Designing a minibinder against an HTH HARE-type domain

The target is an HTH HARE-type domain-containing protein from Bacteroidota, and the sequence used here may be one domain of it. Its site is a helical surface with flanking loops, where nonpolar side chains lie among arginines and lysines.

Target sequence: MLNKLTLHEAIIEVLESKPGKKATTQEIASEINSKKLYIRKDKQQLPAYQVMMRTKLAKGRYHHLFDFMEPDIVKLKNIYTLK

Starting binder, 64 residues: GPLSEEEENILDLKAFLEEALAEKPSSAMRRAYQRFLEMRKLSPAEREKLIPEIFFEGMAILAQ

Here is the predicted structure of the unmutated complex.
């Protein structure tokens, strides 16, 4: 089964609806799971650590999308100004 | 084509460990990176179990 969204797209969708476009990794994972925005191949719940690994990296594949504020807050960068 | 979920997680973990090793070069962090390299040679089931273990090991070392 193919997801409509990749994981980073699902994280964006969650954050776009949040005040300040930020949330904890736990809040993001919970909303992705409850809304089924991204379903793991093994059908297990998306754990918060996977959100953290995807978003924390200063030099990672997705650093242009996310700011990470310790210990666990992800904020969506202003996509409209970074395109 | 597109990367599988495991391939994405492995790339994320690799980038995290490289960044962590640059930030806090220590024998402990080098051992965590070596665990990552050896994990990549294991079965998919073993890798799935080890990915979070190595990630949290790296996180714990950064917090010291």

All structures and outcomes here are computed rather than measured, so read every effect on binding as a prediction.

The target offers Tyr49, Met52, Met53 and Leu57 for packing, while its Arg40, Arg54 and Arg61 supply positive charge. The binder meets them with helix 1, through Glu5, Glu8, Asn9, Asp12, Phe16 and Glu19, and with helix 3, through Glu48, Ile51, Pro52, Phe55, Phe56 and Met59. Each design makes substitutions in the best binder so far, called the incumbent, and is compared with it.

Design 1. Computationally, the binder carrying glutamate 8 to glutamine and asparagine 9 to tyrosine binds far less favorably than the incumbent. In the starting helix 1, Glu8 forms salt bridges with target Arg54 and Arg61 and a hydrogen bond with Tyr62. Binder Asn9 hydrogen-bonds to target Gln50 and rests against Met53. The variant cannot be placed reliably on the target, so its contacts are unknown. Lost charge or added bulk could be responsible, and this pair does not separate them.

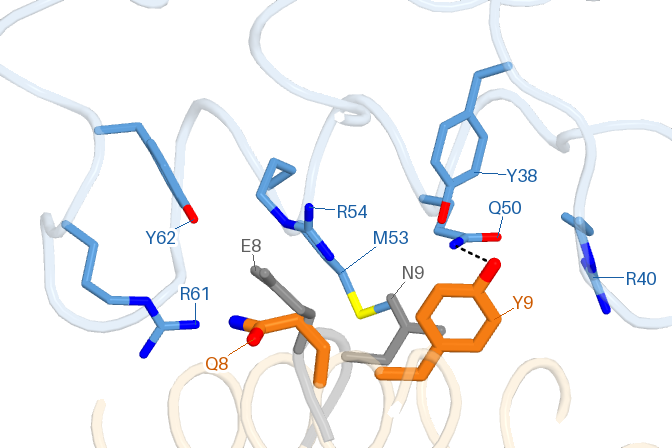
Glutamate 8 to glutamine and asparagine 9 to tyrosine, with old side chains gray, new ones orange, and target residues including Gln50, Met53, Arg54 and Arg61 blue. Only one of the repeated predictions is pictured each time, with dashes for its possible hydrogen bonds; the discussion ignores those that don't recur across predictions.

Design 2. With leucine 13 to tyrosine, predicted engagement of the target wanes. Leu13, in helix 1, only grazes target Met53, whereas tyrosine packs against Met53 and Tyr49 and hydrogen-bonds to the latter. Elsewhere, binder Glu5 exchanges its contacts with target Arg40 and Gln50 for Tyr38 and Arg54. The larger ring may shift the helix at a cost that outweighs its own contacts.

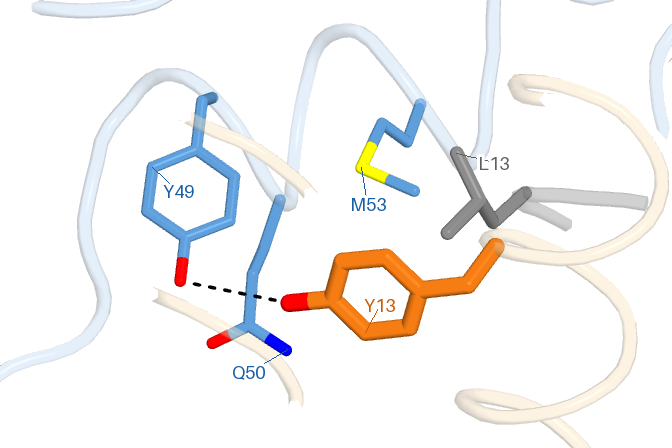
Leucine 13 to tyrosine, with target Tyr49, Gln50 and Met53.

Design 3. Against the incumbent, glutamate 8 to alanine likely ties on predicted binding. Alanine gives up the salt bridges to target Arg54 and Arg61 and the hydrogen bond to Tyr62, and hardly reaches Arg54. Those interactions seem to bring little net benefit, perhaps because water serves the charged groups about as well. This also makes the tyrosine the likelier culprit in design 1. A tie leaves the incumbent in place.

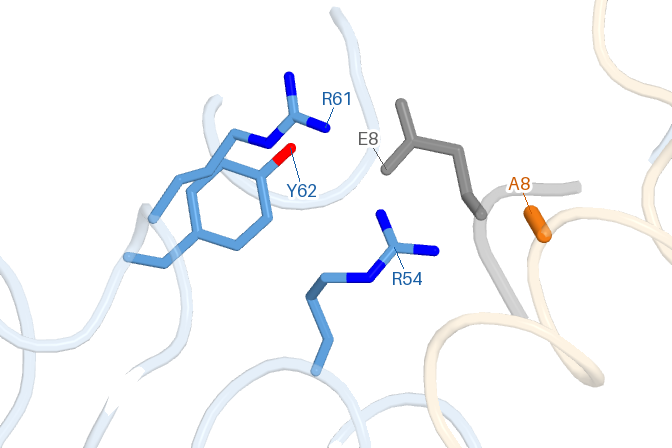
Glutamate 8 to alanine, with target Arg54, Arg61 and Tyr62.

Design 4. Judged against the incumbent, the aspartate 12 to proline variant has a far looser predicted hold on the target. Asp12 sits in the middle of helix 1, lying against target Met53 and Arg54 and pairing its charge with Arg54 and Arg61. With proline, no dependable bound arrangement emerges. Proline removes the charge and cannot donate a helical backbone hydrogen bond, and either defect could matter.

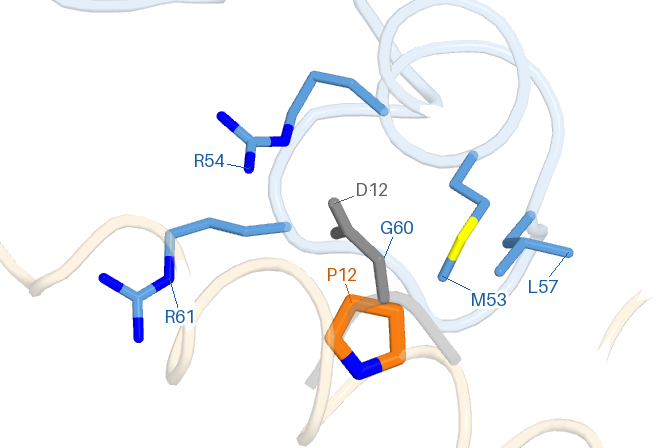
Aspartate 12 to proline, with target Met53, Arg54, Leu57 and Arg61.

Design 5. Changing glutamate 19 to lysine leads to a loss of predicted affinity. Glu19, late in helix 1, lies against target Leu57 and Ala58 and hydrogen-bonds to the backbone of Ala58. Lysine keeps only the packing with Ala58. A carboxylate can accept a hydrogen bond from a backbone amide and a charged amine cannot, which plausibly explains the loss.

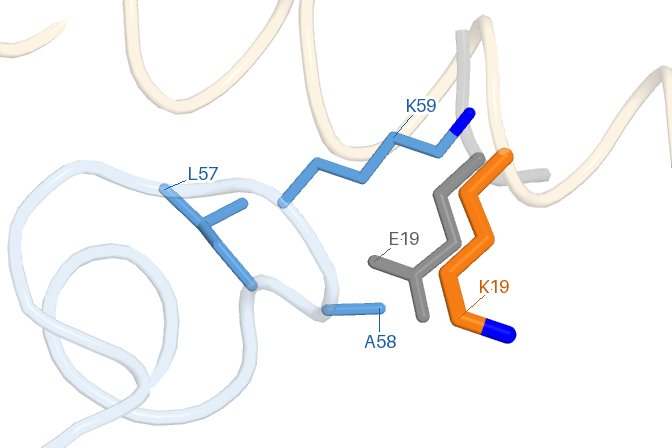
Glutamate 19 to lysine, with target Leu57, Ala58 and Lys59.

Design 6. Taken on its own, aspartate 12 to glutamate appears to disfavor modeled binding strongly. Glutamate touches target Arg54 and Leu57, but loses aspartate's packing with Met53 and its salt bridges to Arg54 and Arg61. The charge is the same, so the likely issue is geometry: an extra methylene carries the carboxylate away from where it can pair.

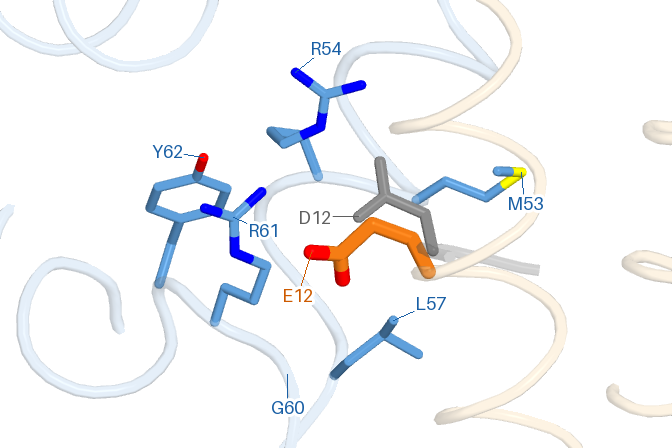
Aspartate 12 to glutamate, with target Met53, Arg54, Leu57 and Arg61.

Design 7. The binder carrying asparagine 9 to glutamate and glutamate 48 to glutamine is computed to bind comparably to the incumbent. Position 9 still packs against target Gln50 and Met53, while its hydrogen bond moves from Gln50 to Tyr49. In helix 3, position 48 loses a salt bridge to target Arg40 but also stops placing negative charge near target Asp42. These effects may cancel or may each be small. Neither substitution is kept.

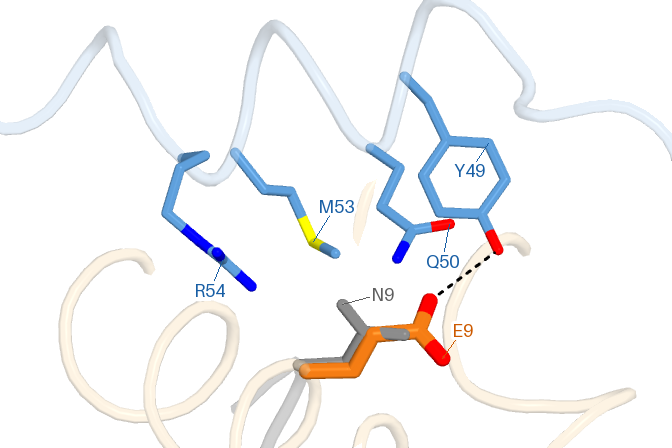
Asparagine 9 to glutamate, with target Tyr49, Gln50, Met53 and Arg54.

Design 8. With proline 52 to leucine, modeled engagement of the target wanes sharply. Pro52, in helix 3, rests against target Tyr49, whereas leucine meets Gln50 instead. Binder Asn9 and Ile51 both lose their packing with target Met53. The branched side chain seems to fit poorly where the compact ring sat, displacing its neighbors at the interface.

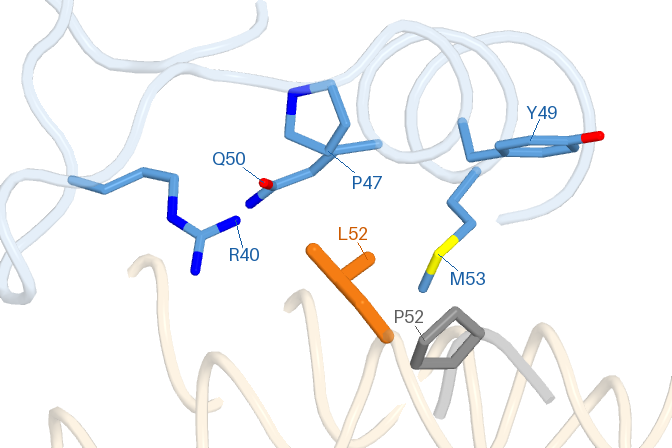
Proline 52 to leucine, with target Tyr49, Gln50 and Met53.

Design 9. Against the incumbent, proline 52 to methionine likely loses on predicted binding. Methionine packs against target Tyr49 just as proline does, so the contacts do not explain the loss. Its flexibility may be why it costs less than leucine, but both results suggest a preference for proline's compact shape.

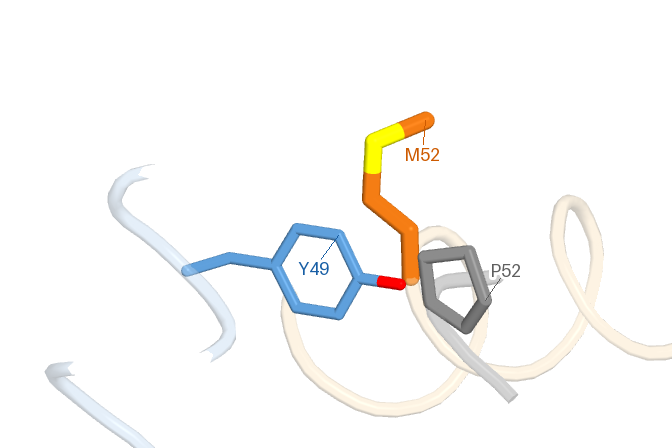
Proline 52 to methionine, with target Tyr49.

Design 10. With leucine 11 to isoleucine and aspartate 12 to asparagine, the binder's expected hold is far looser than the incumbent's. Binder Leu11 only brushes target Arg61, while its neighbor Asp12 forms salt bridges to target Arg54 and Arg61. The variant yields no trustworthy complex. Neutralizing position 12 is the natural suspect, although isoleucine, less suited to helices than leucine, may contribute.

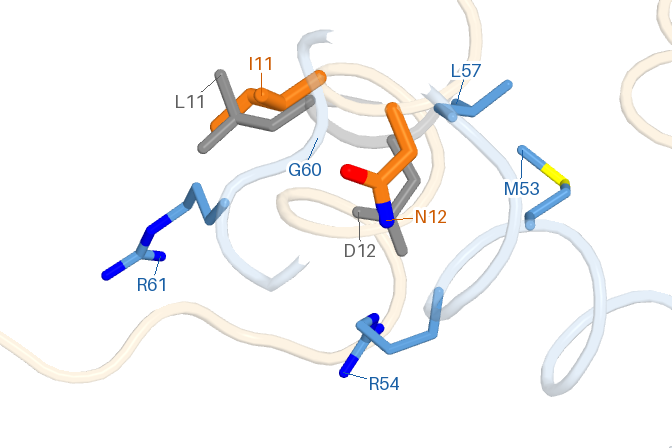
Leucine 11 to isoleucine and aspartate 12 to asparagine, with target Met53, Arg54 and Arg61.

Design 11. Changing glutamate 5 to aspartate leads to a gain in predicted affinity. Early in helix 1, both residues pack against target Arg40 and hydrogen-bond to Gln50 and the backbone of Lys41. Aspartate drops the salt bridge to Arg40 but adds packing and a hydrogen bond with target Tyr38, and the backbone of binder Pro2 now bonds to target Lys41. The shorter side chain may seat this end of the binder more snugly against the target loop, despite some contacts lost elsewhere. This design becomes the incumbent.

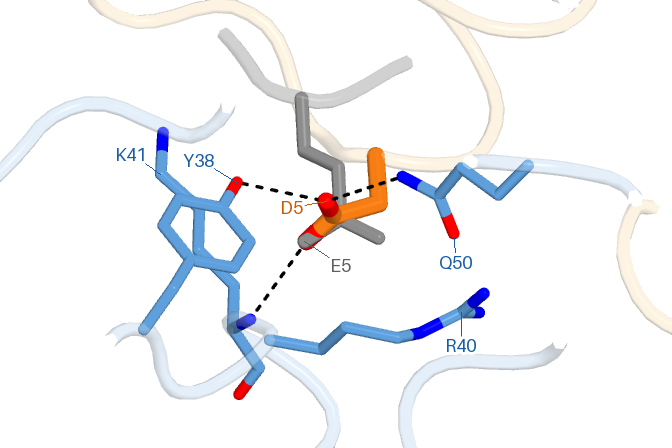
Glutamate 5 to aspartate, with target Tyr38, Arg40, Lys41 and Gln50.

Design 12. Taken together, aspartate 12 to lysine and proline 52 to methionine appear to disfavor computed binding strongly. The replaced residues pair with target Arg54 and Arg61 and pack against target Tyr49, respectively, and the new complex is too uncertain to interpret. Lysine would put positive charge beside those arginines, but methionine already proves unfavorable in design 9, so both may contribute.

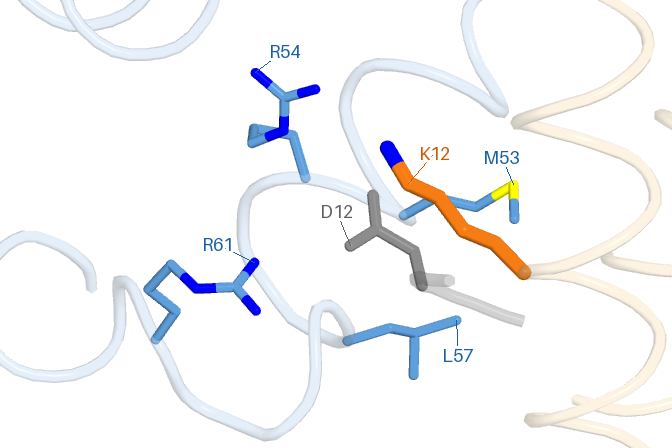
Aspartate 12 to lysine, with target Met53, Arg54, Leu57 and Arg61.

Design 13. Computationally, the binder carrying glutamate 6 to threonine and leucine 11 to arginine binds more favorably than the incumbent. Neither helix 1 position has a lasting target contact beforehand. Thr6 now just reaches target Arg40, and binder Arg11 lies near the like charges of target Arg54 and Arg61. Binder Leu13 gains packing with target Met53, while binder Glu8 and Asp12 lose their salt bridges to target Arg61. These contacts do not readily explain the gain, and neither substitution can be credited alone. Both join Asp5 in the new incumbent.

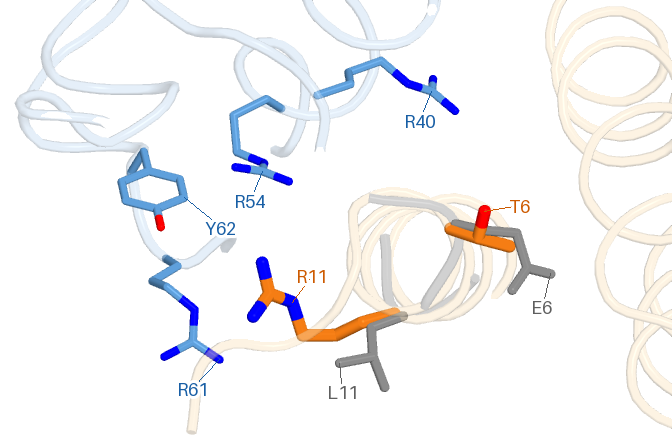
Glutamate 6 to threonine and leucine 11 to arginine, with target Arg40, Arg54, Arg61 and Tyr62.

Design 14. With isoleucine 51 to valine, predicted engagement of the target falls steeply. Ile51, in helix 3, packs against target Met53, and valine touches both Met53 and Tyr49. The losses appear in helix 1, where Leu13, Phe16 and Glu19 stop packing against target Met53, Lys56 and Ala58, respectively. Removing a little bulk may change how the two helices settle on the site.

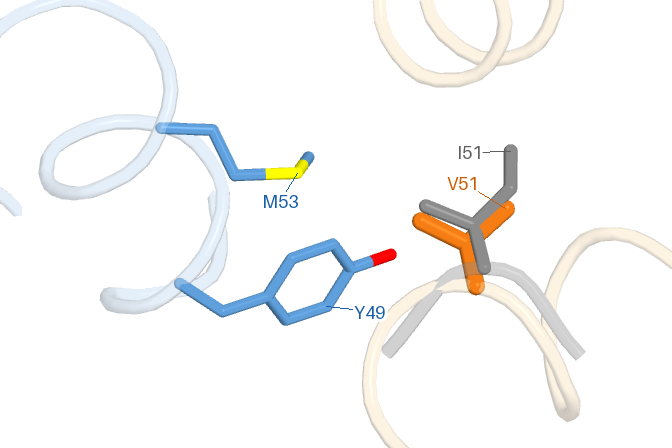
Isoleucine 51 to valine, with target Tyr49 and Met53.

Design 15. Against the incumbent, the binder with arginine 40 to lysine and leucine 50 to glutamate likely ties on modeled binding. These positions lie in binder helices 2 and 3, and neither makes a persistent target contact before or after, which fits the neutral result. The substitutions are not carried forward.

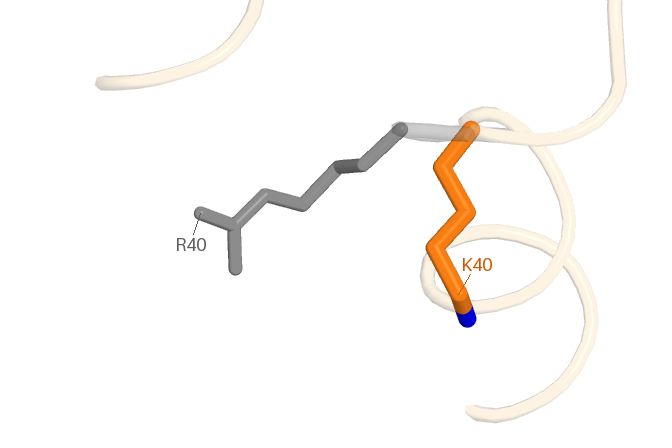
Binder arginine 40 to lysine, with no target residue near enough to be drawn.

Design 16. Judged against the incumbent, the alanine 22 to glutamate variant's predicted hold is neither firmer nor looser. Ala22, toward the end of helix 1, has no regular partner, whereas glutamate forms a salt bridge with target Lys59. Binder Asn9 also regains its hydrogen bond to target Gln50. An ion pair at the rim may only repay the cost of shedding water and ordering two flexible side chains. The incumbent stays.

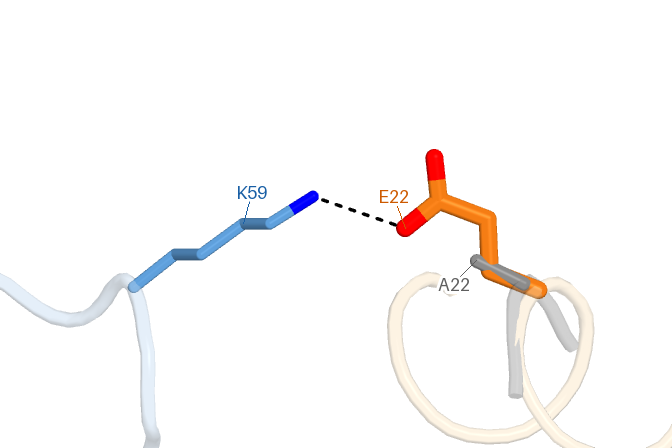
Alanine 22 to glutamate, with target Lys59.

Design 17. Changing glutamate 19 to tyrosine leads to a large loss of predicted affinity. In the incumbent, Glu19 packs against target Leu57 and Ala58 and hydrogen-bonds to the backbone of Ala58 and Lys59. Tyrosine retains only the packing with Ala58, and binder Leu13, Ala15 and Phe16 also lose contacts. As with lysine, the backbone hydrogen bonding disappears, suggesting that the carboxylate fastens this end of helix 1 to the loop. The substitution is not kept.

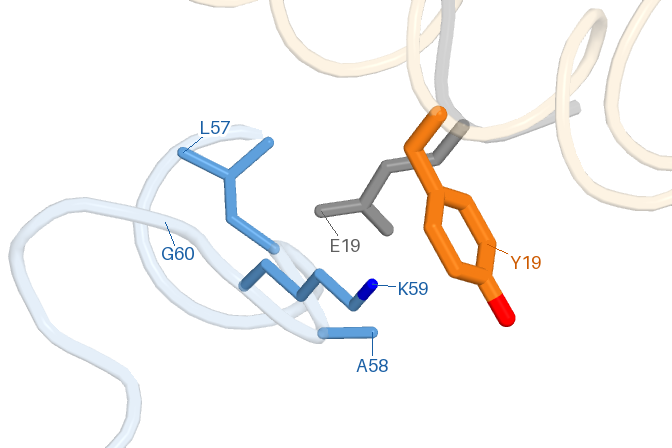
Glutamate 19 to tyrosine, with target Leu57, Ala58, Lys59 and Gly60.

The best binder overall is design 13, which carries glutamate 5 to aspartate, glutamate 6 to threonine and leucine 11 to arginine. It is predicted to bind far better than the starting binder, and its interface is modeled with confidence.

Final sequence: GPLSDTEENIRDLKAFLEEALAEKPSSAMRRAYQRFLEMRKLSPAEREKLIPEIFFEGMAILAQ

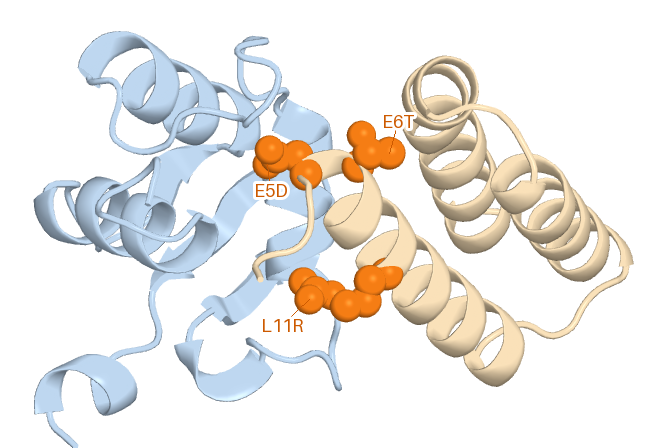
The whole final complex, with the target pale blue, the binder pale orange, and side chains that differ from the start as orange spheres.

What, then, does this target want? Along binder helix 1, the predictions favor precisely placed carboxylates: aspartate at position 5 for target Tyr38, Gln50 and the Lys41 backbone, aspartate at position 12 for target Arg54, and glutamate at position 19 for the backbone of target Ala58 and Lys59. Length matters, since aspartate outperforms glutamate at both 5 and 12. Binder Thr6 and Arg11 are favored as a pair, for reasons that remain unclear.

In helix 3, the predictions favor closely fitting nonpolar side chains, with isoleucine at 51 against target Met53 and proline at 52 against target Tyr49. Binder Phe16, Phe55, Phe56 and Met59 complete the modeled packing, though no substitution tests them.

The predictions argue against replacing binder Asp12 or Glu19, shortening Ile51, enlarging Pro52, or putting tyrosine at position 13 and possibly 9. By contrast, removing salt bridges at position 8 or adding one at 22 changes little. On this site, expected affinity seems to depend more on the fit of particular side chains than on adding charge pairs.